A helical minibinder against a PD(D/E)XK endonuclease domain

The starting design is an 85-residue minibinder that lays two helices against a PD(D/E)XK endonuclease domain-containing protein from Bdellovibrionota.

Target: MKIESELTLTKVPYKKLSGKAKETYNFQKVSAMLVDYGFATNWLNVDFESADFIAAHFNGVDIIKVQLKSRITISKKYMGKGKDIYICFPLGDSFCLVSHNKLVQYIGKATDWLKSYSWRKNNGYSAAQPSKKLKELLAKHLL

Starting design: SEEERRELERRYRETERWLRPRIRSLAERIASGDDDGDEVLEEYLQFHRIYIQLVIAKIAFEEGGDAEELRRVLREVRRLQRRHQ

Predicted structure:
Amino acid sequence: MKIESELTLTKVPYKKLSGKAKETYNFQKVSAMLVDYGFATNWLNVDFESADFIAAHFNGVDIIKVQLKSRITISKKYMGKGKDIYICFPLGDSFCLVSHNKLVQYIGKATDWLKSYSWRKNNGYSAAQPSKKLKELLAKHLL
Amino acid sequence: SEEERRELERRYRETERWLRPRIRSLAERIASGDDDGDEVLEEYLQFHRIYIQLVIAKIAFEEGGDAEELRRVLREVRRLQRRHQ
Repeated sequence: MKIESELTLTKVPYKKLSGKAKETYNFQKVSAMLVDYGFATNWLNVDFESADFIAAHFNGVDIIKVQLKSRITISKKYMGKGKDIYICFPLGDSFCLVSHNKLVQYIGKATDWLKSYSWRKNNGYSAAQPSKKLKELLAKHLL
Repeated sequence: SEEERRELERRYRETERWLRPRIRSLAERIASGDDDGDEVLEEYLQFHRIYIQLVIAKIAFEEGGDAEELRRVLREVRRLQRRHQ
């Protein structure tokens, strides 16, 4: 006679996850994708303003600081930090990983977001979905 | 102090300049397959790990002003430098 119970695995929709669970989920997915590009990731346990994690390439020379966002986001606080800050966010079925400087360039070319009150007065802009034109510019930065 | 901050910044840049070429060289030797010894792989892992620690310590210093970990990692690299003169 065998008396055992087995865990029943039922999927949970992403949208029902807590904010912290969503962040952890996204970091785990991005980290796995970045291995295919030769990067190891290190989540920063302290709340740093400049980065949520670093990604260090196995070649020993390429290291980037990454801000992980749930949606496309730019902020004036990342301006002037050189090339070291990258923004990472879900886009389509993948993730976009792009330097903040380049992201601001694309947004200026494809949208009027840099003229918005949010950008000018609140030092930032975030949106649920980029426009078709902006998605086209970002396509080469999909993981 | 401002002087101590500038000195640590300089030591960081000098230390990074020493580490990066050595890591790159080891990575290239591993990738080429010409050096298949465990010694090369272990040296690579040691240098790469300490470089990651150095970068994280630098971020902590820049964000919070706490230089203790940065000083610790810089001392650890100095020990490596003495062994690899």

The binder's first helix rests on the target loop running from Phe58 to Val61. Its second helix crosses the target's strand residues Ile54, Ala56 and Ile63 and reaches another loop, at Phe48, Glu49 and Ser50. All structures and binding effects here are computed, not measured, and may be mistaken. Each variant swaps binder residues in the best design so far, the incumbent, and is compared with it.

1. What happens when p.Ala27Trp and p.Tyr51Leu are made together? The variant is a far better predicted binder and becomes the incumbent. Ala27 touches only the target's Asn59, whereas tryptophan also covers Phe58. Leu51 keeps the tyrosine's contact with target Ile63 and adds Gly60. Elsewhere, the binder's Arg20 gains a hydrogen bond to that glycine's backbone. A closer fit around this loop is plausible, though neither swap can claim the credit alone.

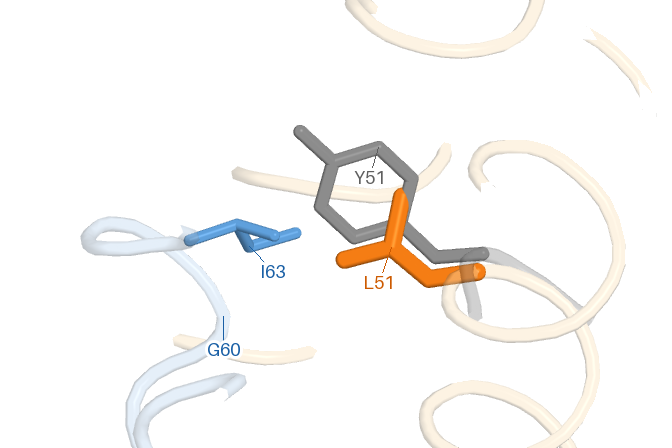
The p.Tyr51Leu swap beside target Gly60 and Ile63, with the old side chain gray, the new one orange and the target's residues blue. These views use one predicted model apiece and draw its polar contacts as dashes; the description keeps to bonds found in a majority of the models.

2. How does p.Ile23Val, which trims one carbon from a first-helix side chain, fare? It is predicted to be tolerated, with no clear gain, so the incumbent stays. Valine lies against the target's Gly60 just as isoleucine does, suggesting that the extra carbon contributes little.

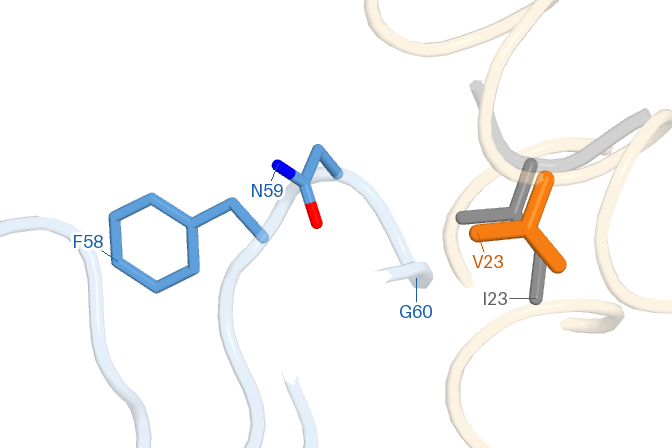
The p.Ile23Val swap with target Phe58, Asn59 and Gly60.

3. Along the second helix, what comes of p.Ile59Leu with p.Glu63Ser? This is a poorer predicted binder and is set aside. Leucine keeps isoleucine's partners, the target's Phe48 and Lys65. Serine, however, only grazes that phenylalanine and loses the glutamate's hydrogen bonds to target Glu49 and Ser50. Those bonds are the visible loss, but the leucine may also have a cost.

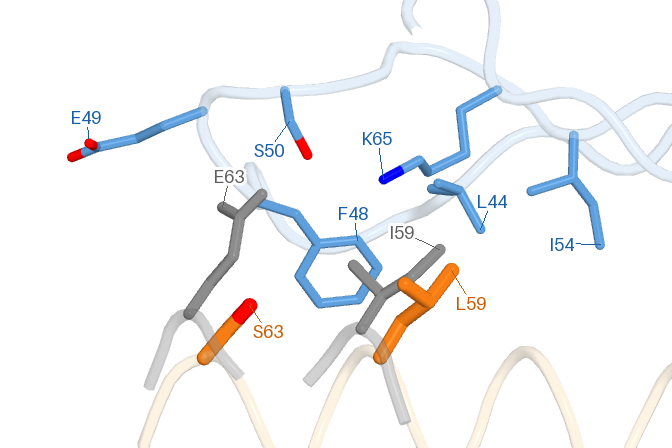
The p.Ile59Leu and p.Glu63Ser swaps with target Phe48, Glu49, Ser50 and Lys65.

4. What about p.Ile59Asp, given the target's Lys65 next door? The swap is predicted to be severely damaging and is dropped. The variant cannot be placed reliably on the target, so its contacts are unknown. Isoleucine sits against the target's Phe48 as well as the lysine, and a carboxylate probably pays too much for shedding water beside that ring.

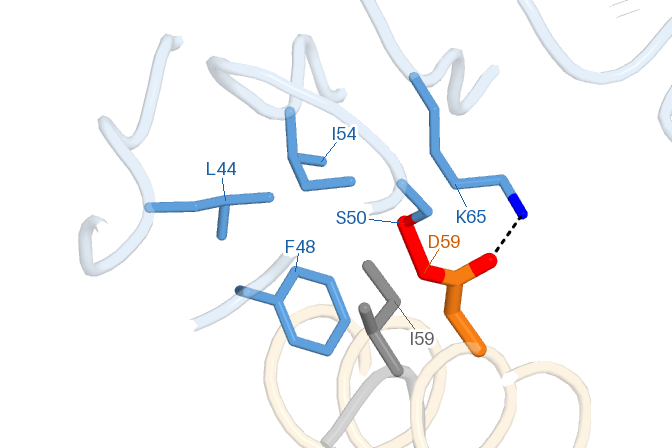
The p.Ile59Asp swap with target Leu44, Phe48, Ile54 and Lys65.

5. How does p.His48Phe, one ring for another, compare? It gives a better predicted binder, which takes over as incumbent. The histidine hydrogen-bonds to the backbone of target His57 and touches Phe58. Phenylalanine gives up that bond but nestles against target Ala40, Ala56, His57 and Phe58. Covering this largely nonpolar patch appears to be worth more than the polar link.

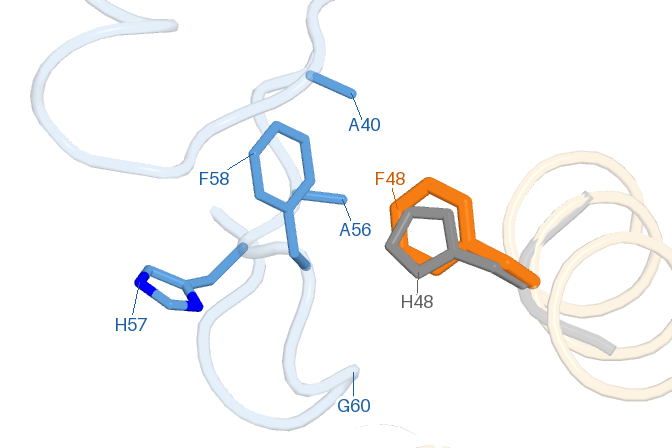
The p.His48Phe swap with target Ala40, Ala56, His57 and Phe58.

6. Does p.Ala60Gly, in the second helix, make a difference? It is predicted to be tolerated, and the incumbent is unchanged. Alanine's methyl group leans on the target's Phe48, which glycine hardly reaches. That contact seems dispensable, and glycine's usual cost to a helix does not show in the outcome.

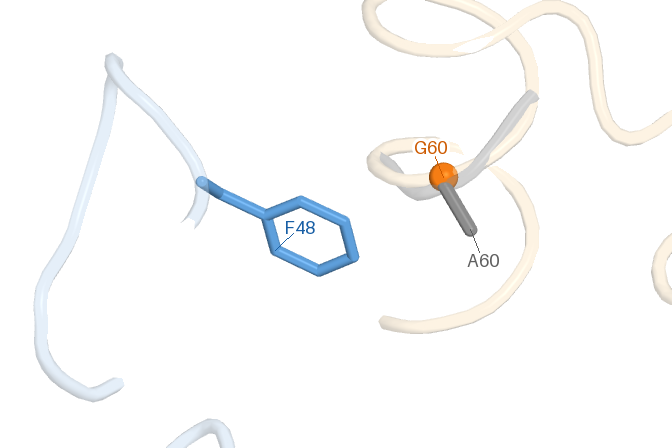
The p.Ala60Gly swap beside target Phe48.

7. With one swap in each helix, where do p.Arg24Val and p.Ile56Met lead? They yield a far poorer predicted binder, and neither is kept. Arg24 lies against target Val61 and makes a backbone-to-backbone hydrogen bond with Asn59, while valine merely brushes both. Methionine retains Ile56's contacts with target Leu44 and Ile54 and adds Asn42. The binder's Ile23 and Leu51 also leave target Gly60, hinting at a shifted pose that either swap could cause.

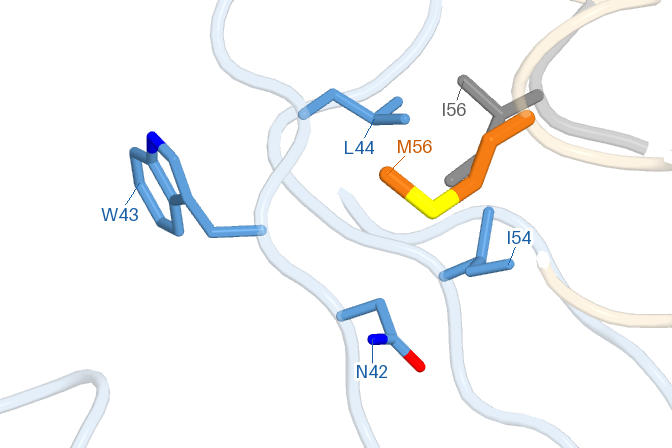
The p.Ile56Met swap with target Asn42, Leu44 and Ile54.

8. What does p.Arg20Phe do in the first helix? The swap is predicted to be damaging, so arginine stays. Both side chains touch the target's Ile63, but only arginine can hydrogen-bond to the backbone of Gly60 and Val61. The binder's Ile23 also loses its contact and Arg24 its backbone bond, which suggests that Arg20 helps hold this helix against the loop.

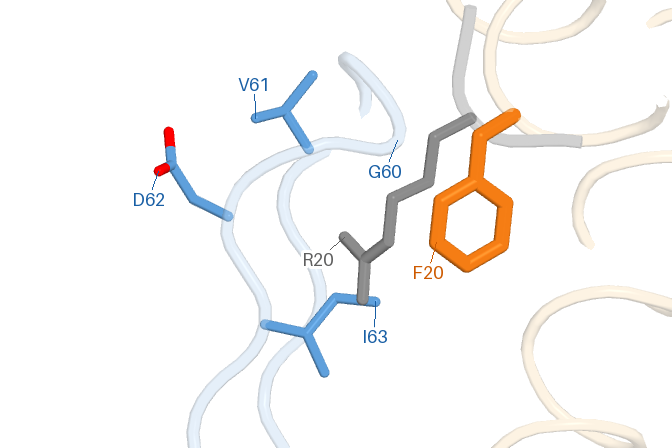
The p.Arg20Phe swap with target Gly60, Val61 and Ile63.

9. How does the site respond to p.Ile52Leu, an exchange of isomers? The result is a poorer predicted binder, and it is discarded. Isoleucine sits firmly against the target's Asn42 and Ile54, whereas leucine only skims these and Ala56. Since the two are equal in size, the likely issue is shape: a branch close to the backbone seems to suit this strand surface.

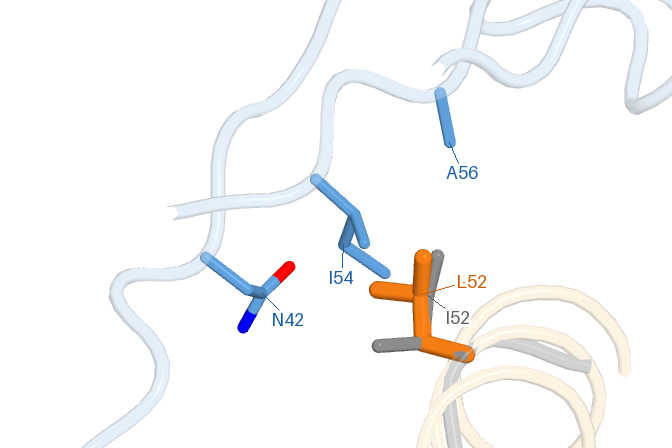
The p.Ile52Leu swap with target Asn42, Ile54 and Ala56.

10. What follows from two polar replacements, p.Arg24Ser and p.Leu41Asn? The pair is predicted to be tolerated but does not displace the incumbent. Serine loses arginine's contact with target Val61 while still hydrogen-bonding to the backbone of Asn59. Binder position 41 makes no lasting contact with the target as either residue. The long side chain of Arg24 therefore looks optional.

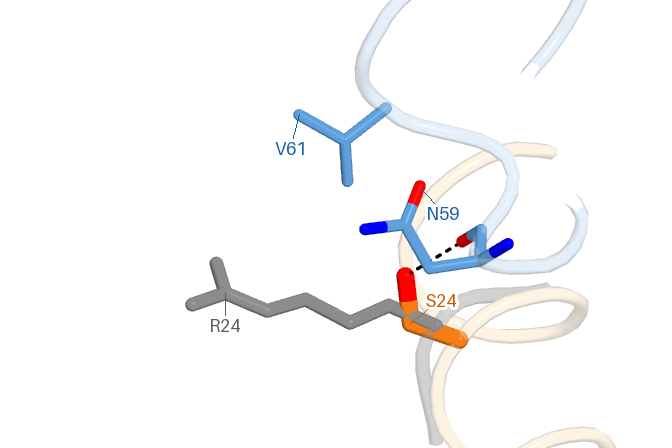
The p.Arg24Ser swap with target Asn59 and Val61.

11. What if p.Tyr44His is combined with p.Ala60Gly? The combination is predicted to be advantageous, and both swaps enter the incumbent. Histidine preserves tyrosine's hydrogen bond to the backbone of target Phe58 and also settles against that residue. Glycine again all but gives up alanine's contact with target Phe48. Because the glycine swap alone is neutral in variant 6, the histidine probably supplies the gain, perhaps because the shorter side chain fits more snugly.

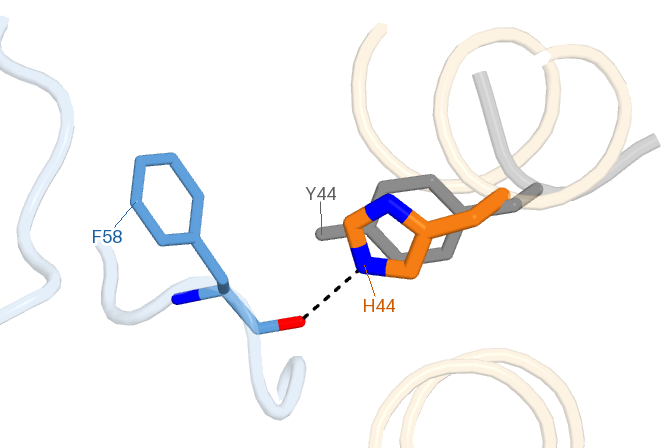
The p.Tyr44His swap beside target Phe58.

12. How do p.Arg20Leu and p.Leu51Thr play out? Together they make a poorer predicted binder, and the incumbent stands. Leu20 cannot form arginine's hydrogen bonds to the backbone of target Gly60 and Val61, and only grazes the glycine. Thr51 faintly touches target Ile63, where leucine covers both it and Gly60. Both positions loosen, so the cost cannot be apportioned, although it agrees with the loss of Arg20 in variant 8.

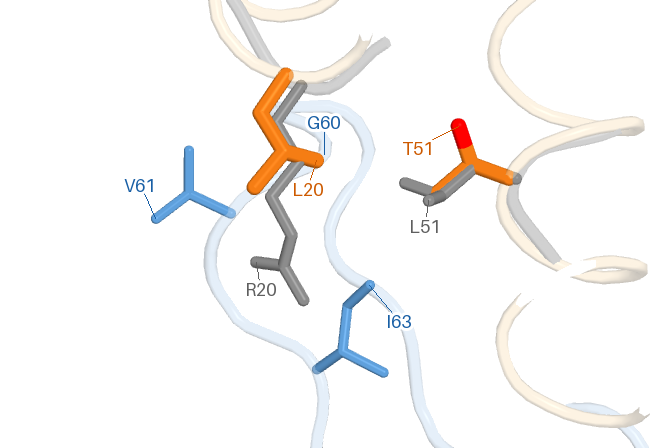
The p.Arg20Leu and p.Leu51Thr swaps with target Gly60, Val61 and Ile63.

13. With one side chain shrinking and another growing, what do p.His44Ser and p.Ile52Phe produce? They are predicted to be heavily damaging and are not adopted. Serine loses histidine's hydrogen bond and contact with target Phe58. Phenylalanine spreads beyond isoleucine's partner, target Asn42, to Ala40, Thr41, Ile54 and Ala56, while the binder's Arg20 loses its bond to Gly60. The lost anchor, crowding by the ring, or both could be responsible, and wider contact evidently does not compensate.

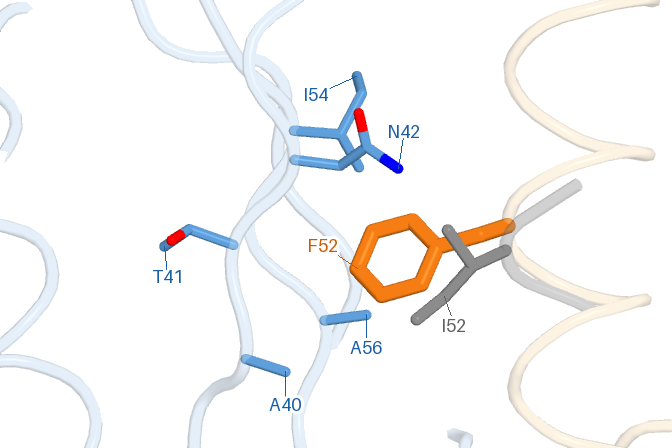
The p.Ile52Phe swap with target Ala40, Thr41, Asn42, Ile54 and Ala56.

14. What is the effect of p.Phe48Ile, aromatic to aliphatic? Isoleucine gives a poorer predicted binder, so the ring is retained. Of the phenylalanine's partners on the target, Ala40, Ala56, His57 and Phe58, it reaches only the last. Taken with variant 5, this suggests that the position needs both nonpolar character and the reach of a ring.

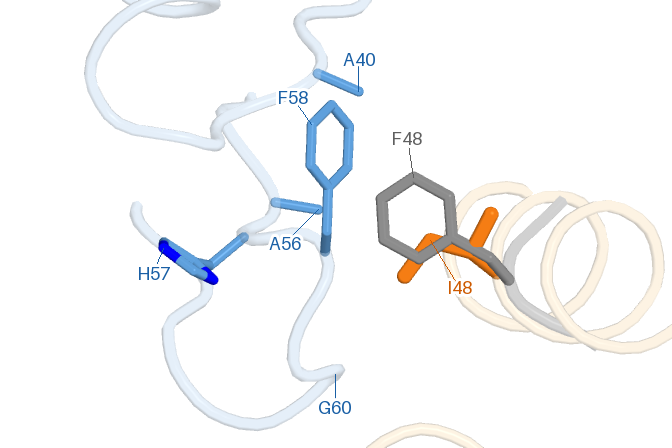
The p.Phe48Ile swap with target Ala40, Ala56, His57 and Phe58.

15. How does p.Ile59Leu fare alongside p.Glu63Asp? This pairing is predicted to be damaging and goes no further. Leucine once more touches the same target residues as isoleucine, Phe48 and Lys65. Aspartate keeps glutamate's contact with that phenylalanine and its bond to the backbone of target Glu49, but loses the bonds to Ser50. This pair alone cannot tell us which swap matters.

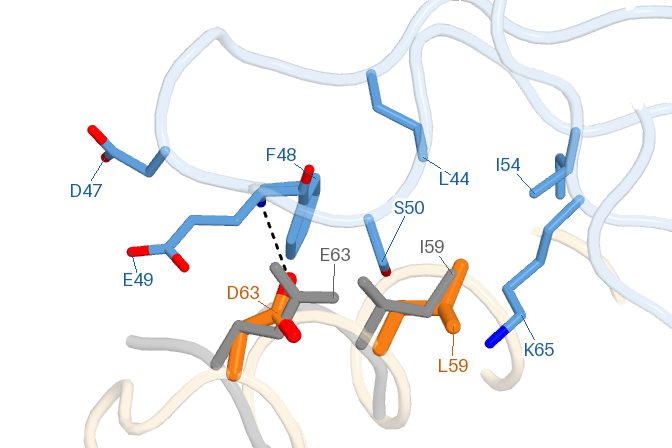
The p.Ile59Leu and p.Glu63Asp swaps with target Phe48, Glu49, Ser50 and Lys65.

16. And what if p.Glu63Asp is paired with p.Arg24Ala? The variant is about as good a predicted binder as the incumbent, which remains. Alanine loses arginine's contact with target Val61 but preserves the backbone bond to Asn59, which needs no side chain. Aspartate here keeps glutamate's hydrogen bonds to target Glu49 and Ser50. It leaves target Phe48, which the binder's Ile56 now touches.

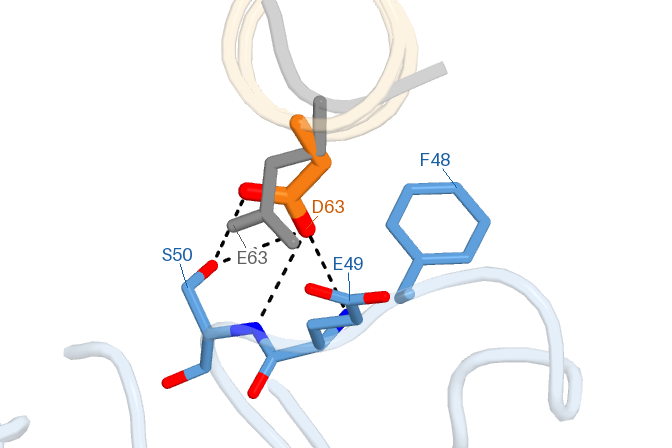
The p.Glu63Asp swap with target Phe48, Glu49 and Ser50.

17. What does an aromatic ring do in p.Ile23Phe? It is predicted to be very damaging, and isoleucine is kept. Phenylalanine adds target Asn59 to the existing contact with Gly60, but the binder's Arg24 loses its backbone bond to that asparagine. With valine tolerated here, a reasonable inference is that the ring is too bulky and pries the helix from the loop.

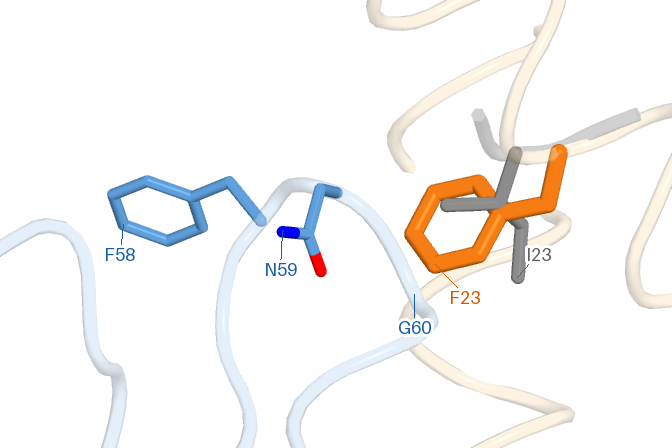
The p.Ile23Phe swap with target Phe58, Asn59 and Gly60.

18. What does p.Glu63Asp do on its own? It is predicted to be tolerated, leaving the incumbent in place. Aspartate gives up glutamate's contact with target Phe48 but maintains the hydrogen bonds to Glu49 and Ser50. This points to p.Ile59Leu as the likely liability in variant 15, and perhaps in variant 3, although leucine's own contacts do not explain why.

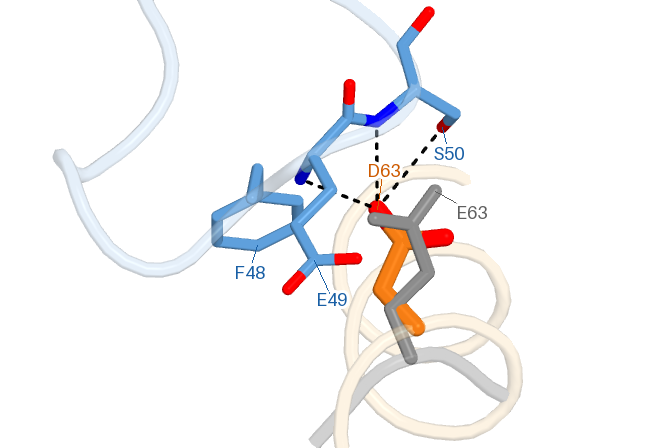
The p.Glu63Asp swap with target Phe48, Glu49 and Ser50.

The best design overall is variant 11, carrying p.Ala27Trp, p.Tyr44His, p.His48Phe, p.Tyr51Leu and p.Ala60Gly. It is a far better predicted binder than the starting design, and its interface is modelled with confidence.

Final design: SEEERRELERRYRETERWLRPRIRSLWERIASGDDDGDEVLEEHLQFFRILIQLVIAKIGFEEGGDAEELRRVLREVRRLQRRHQ

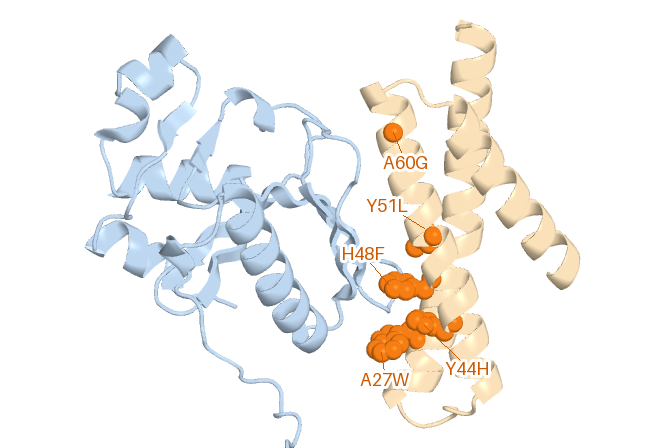
The whole final complex, with the target pale blue, the binder pale orange and the side chains that differ from the start as orange spheres.

What does this target want from a binder? Around its Phe58 to Val61 loop, the predictions favor backbone hydrogen bonds from the binder's Arg20 and His44, together with a phenylalanine at binder position 48 that spans target Ala40, Ala56 and Phe58. The binder's Trp27 and Leu51 are favored as a pair. Binder position 23 suits isoleucine or valine, while position 24 accepts arginine, serine or alanine, each of which preserves a bond to target Asn59.

Across the strands and toward target Phe48, the predictions favor keeping the binder's branched nonpolar Ile52, Ile56 and Ile59, although the evidence for Ile56 comes only from a paired swap. Either glutamate or aspartate at binder position 63 can hold the target's Glu49 and Ser50 loop, and binder positions 41 and 60 appear to matter little. The predictions weigh against a nonpolar replacement for Arg20, a bulky ring at 23, leucine at 52 or probably 59, and especially aspartate at 59.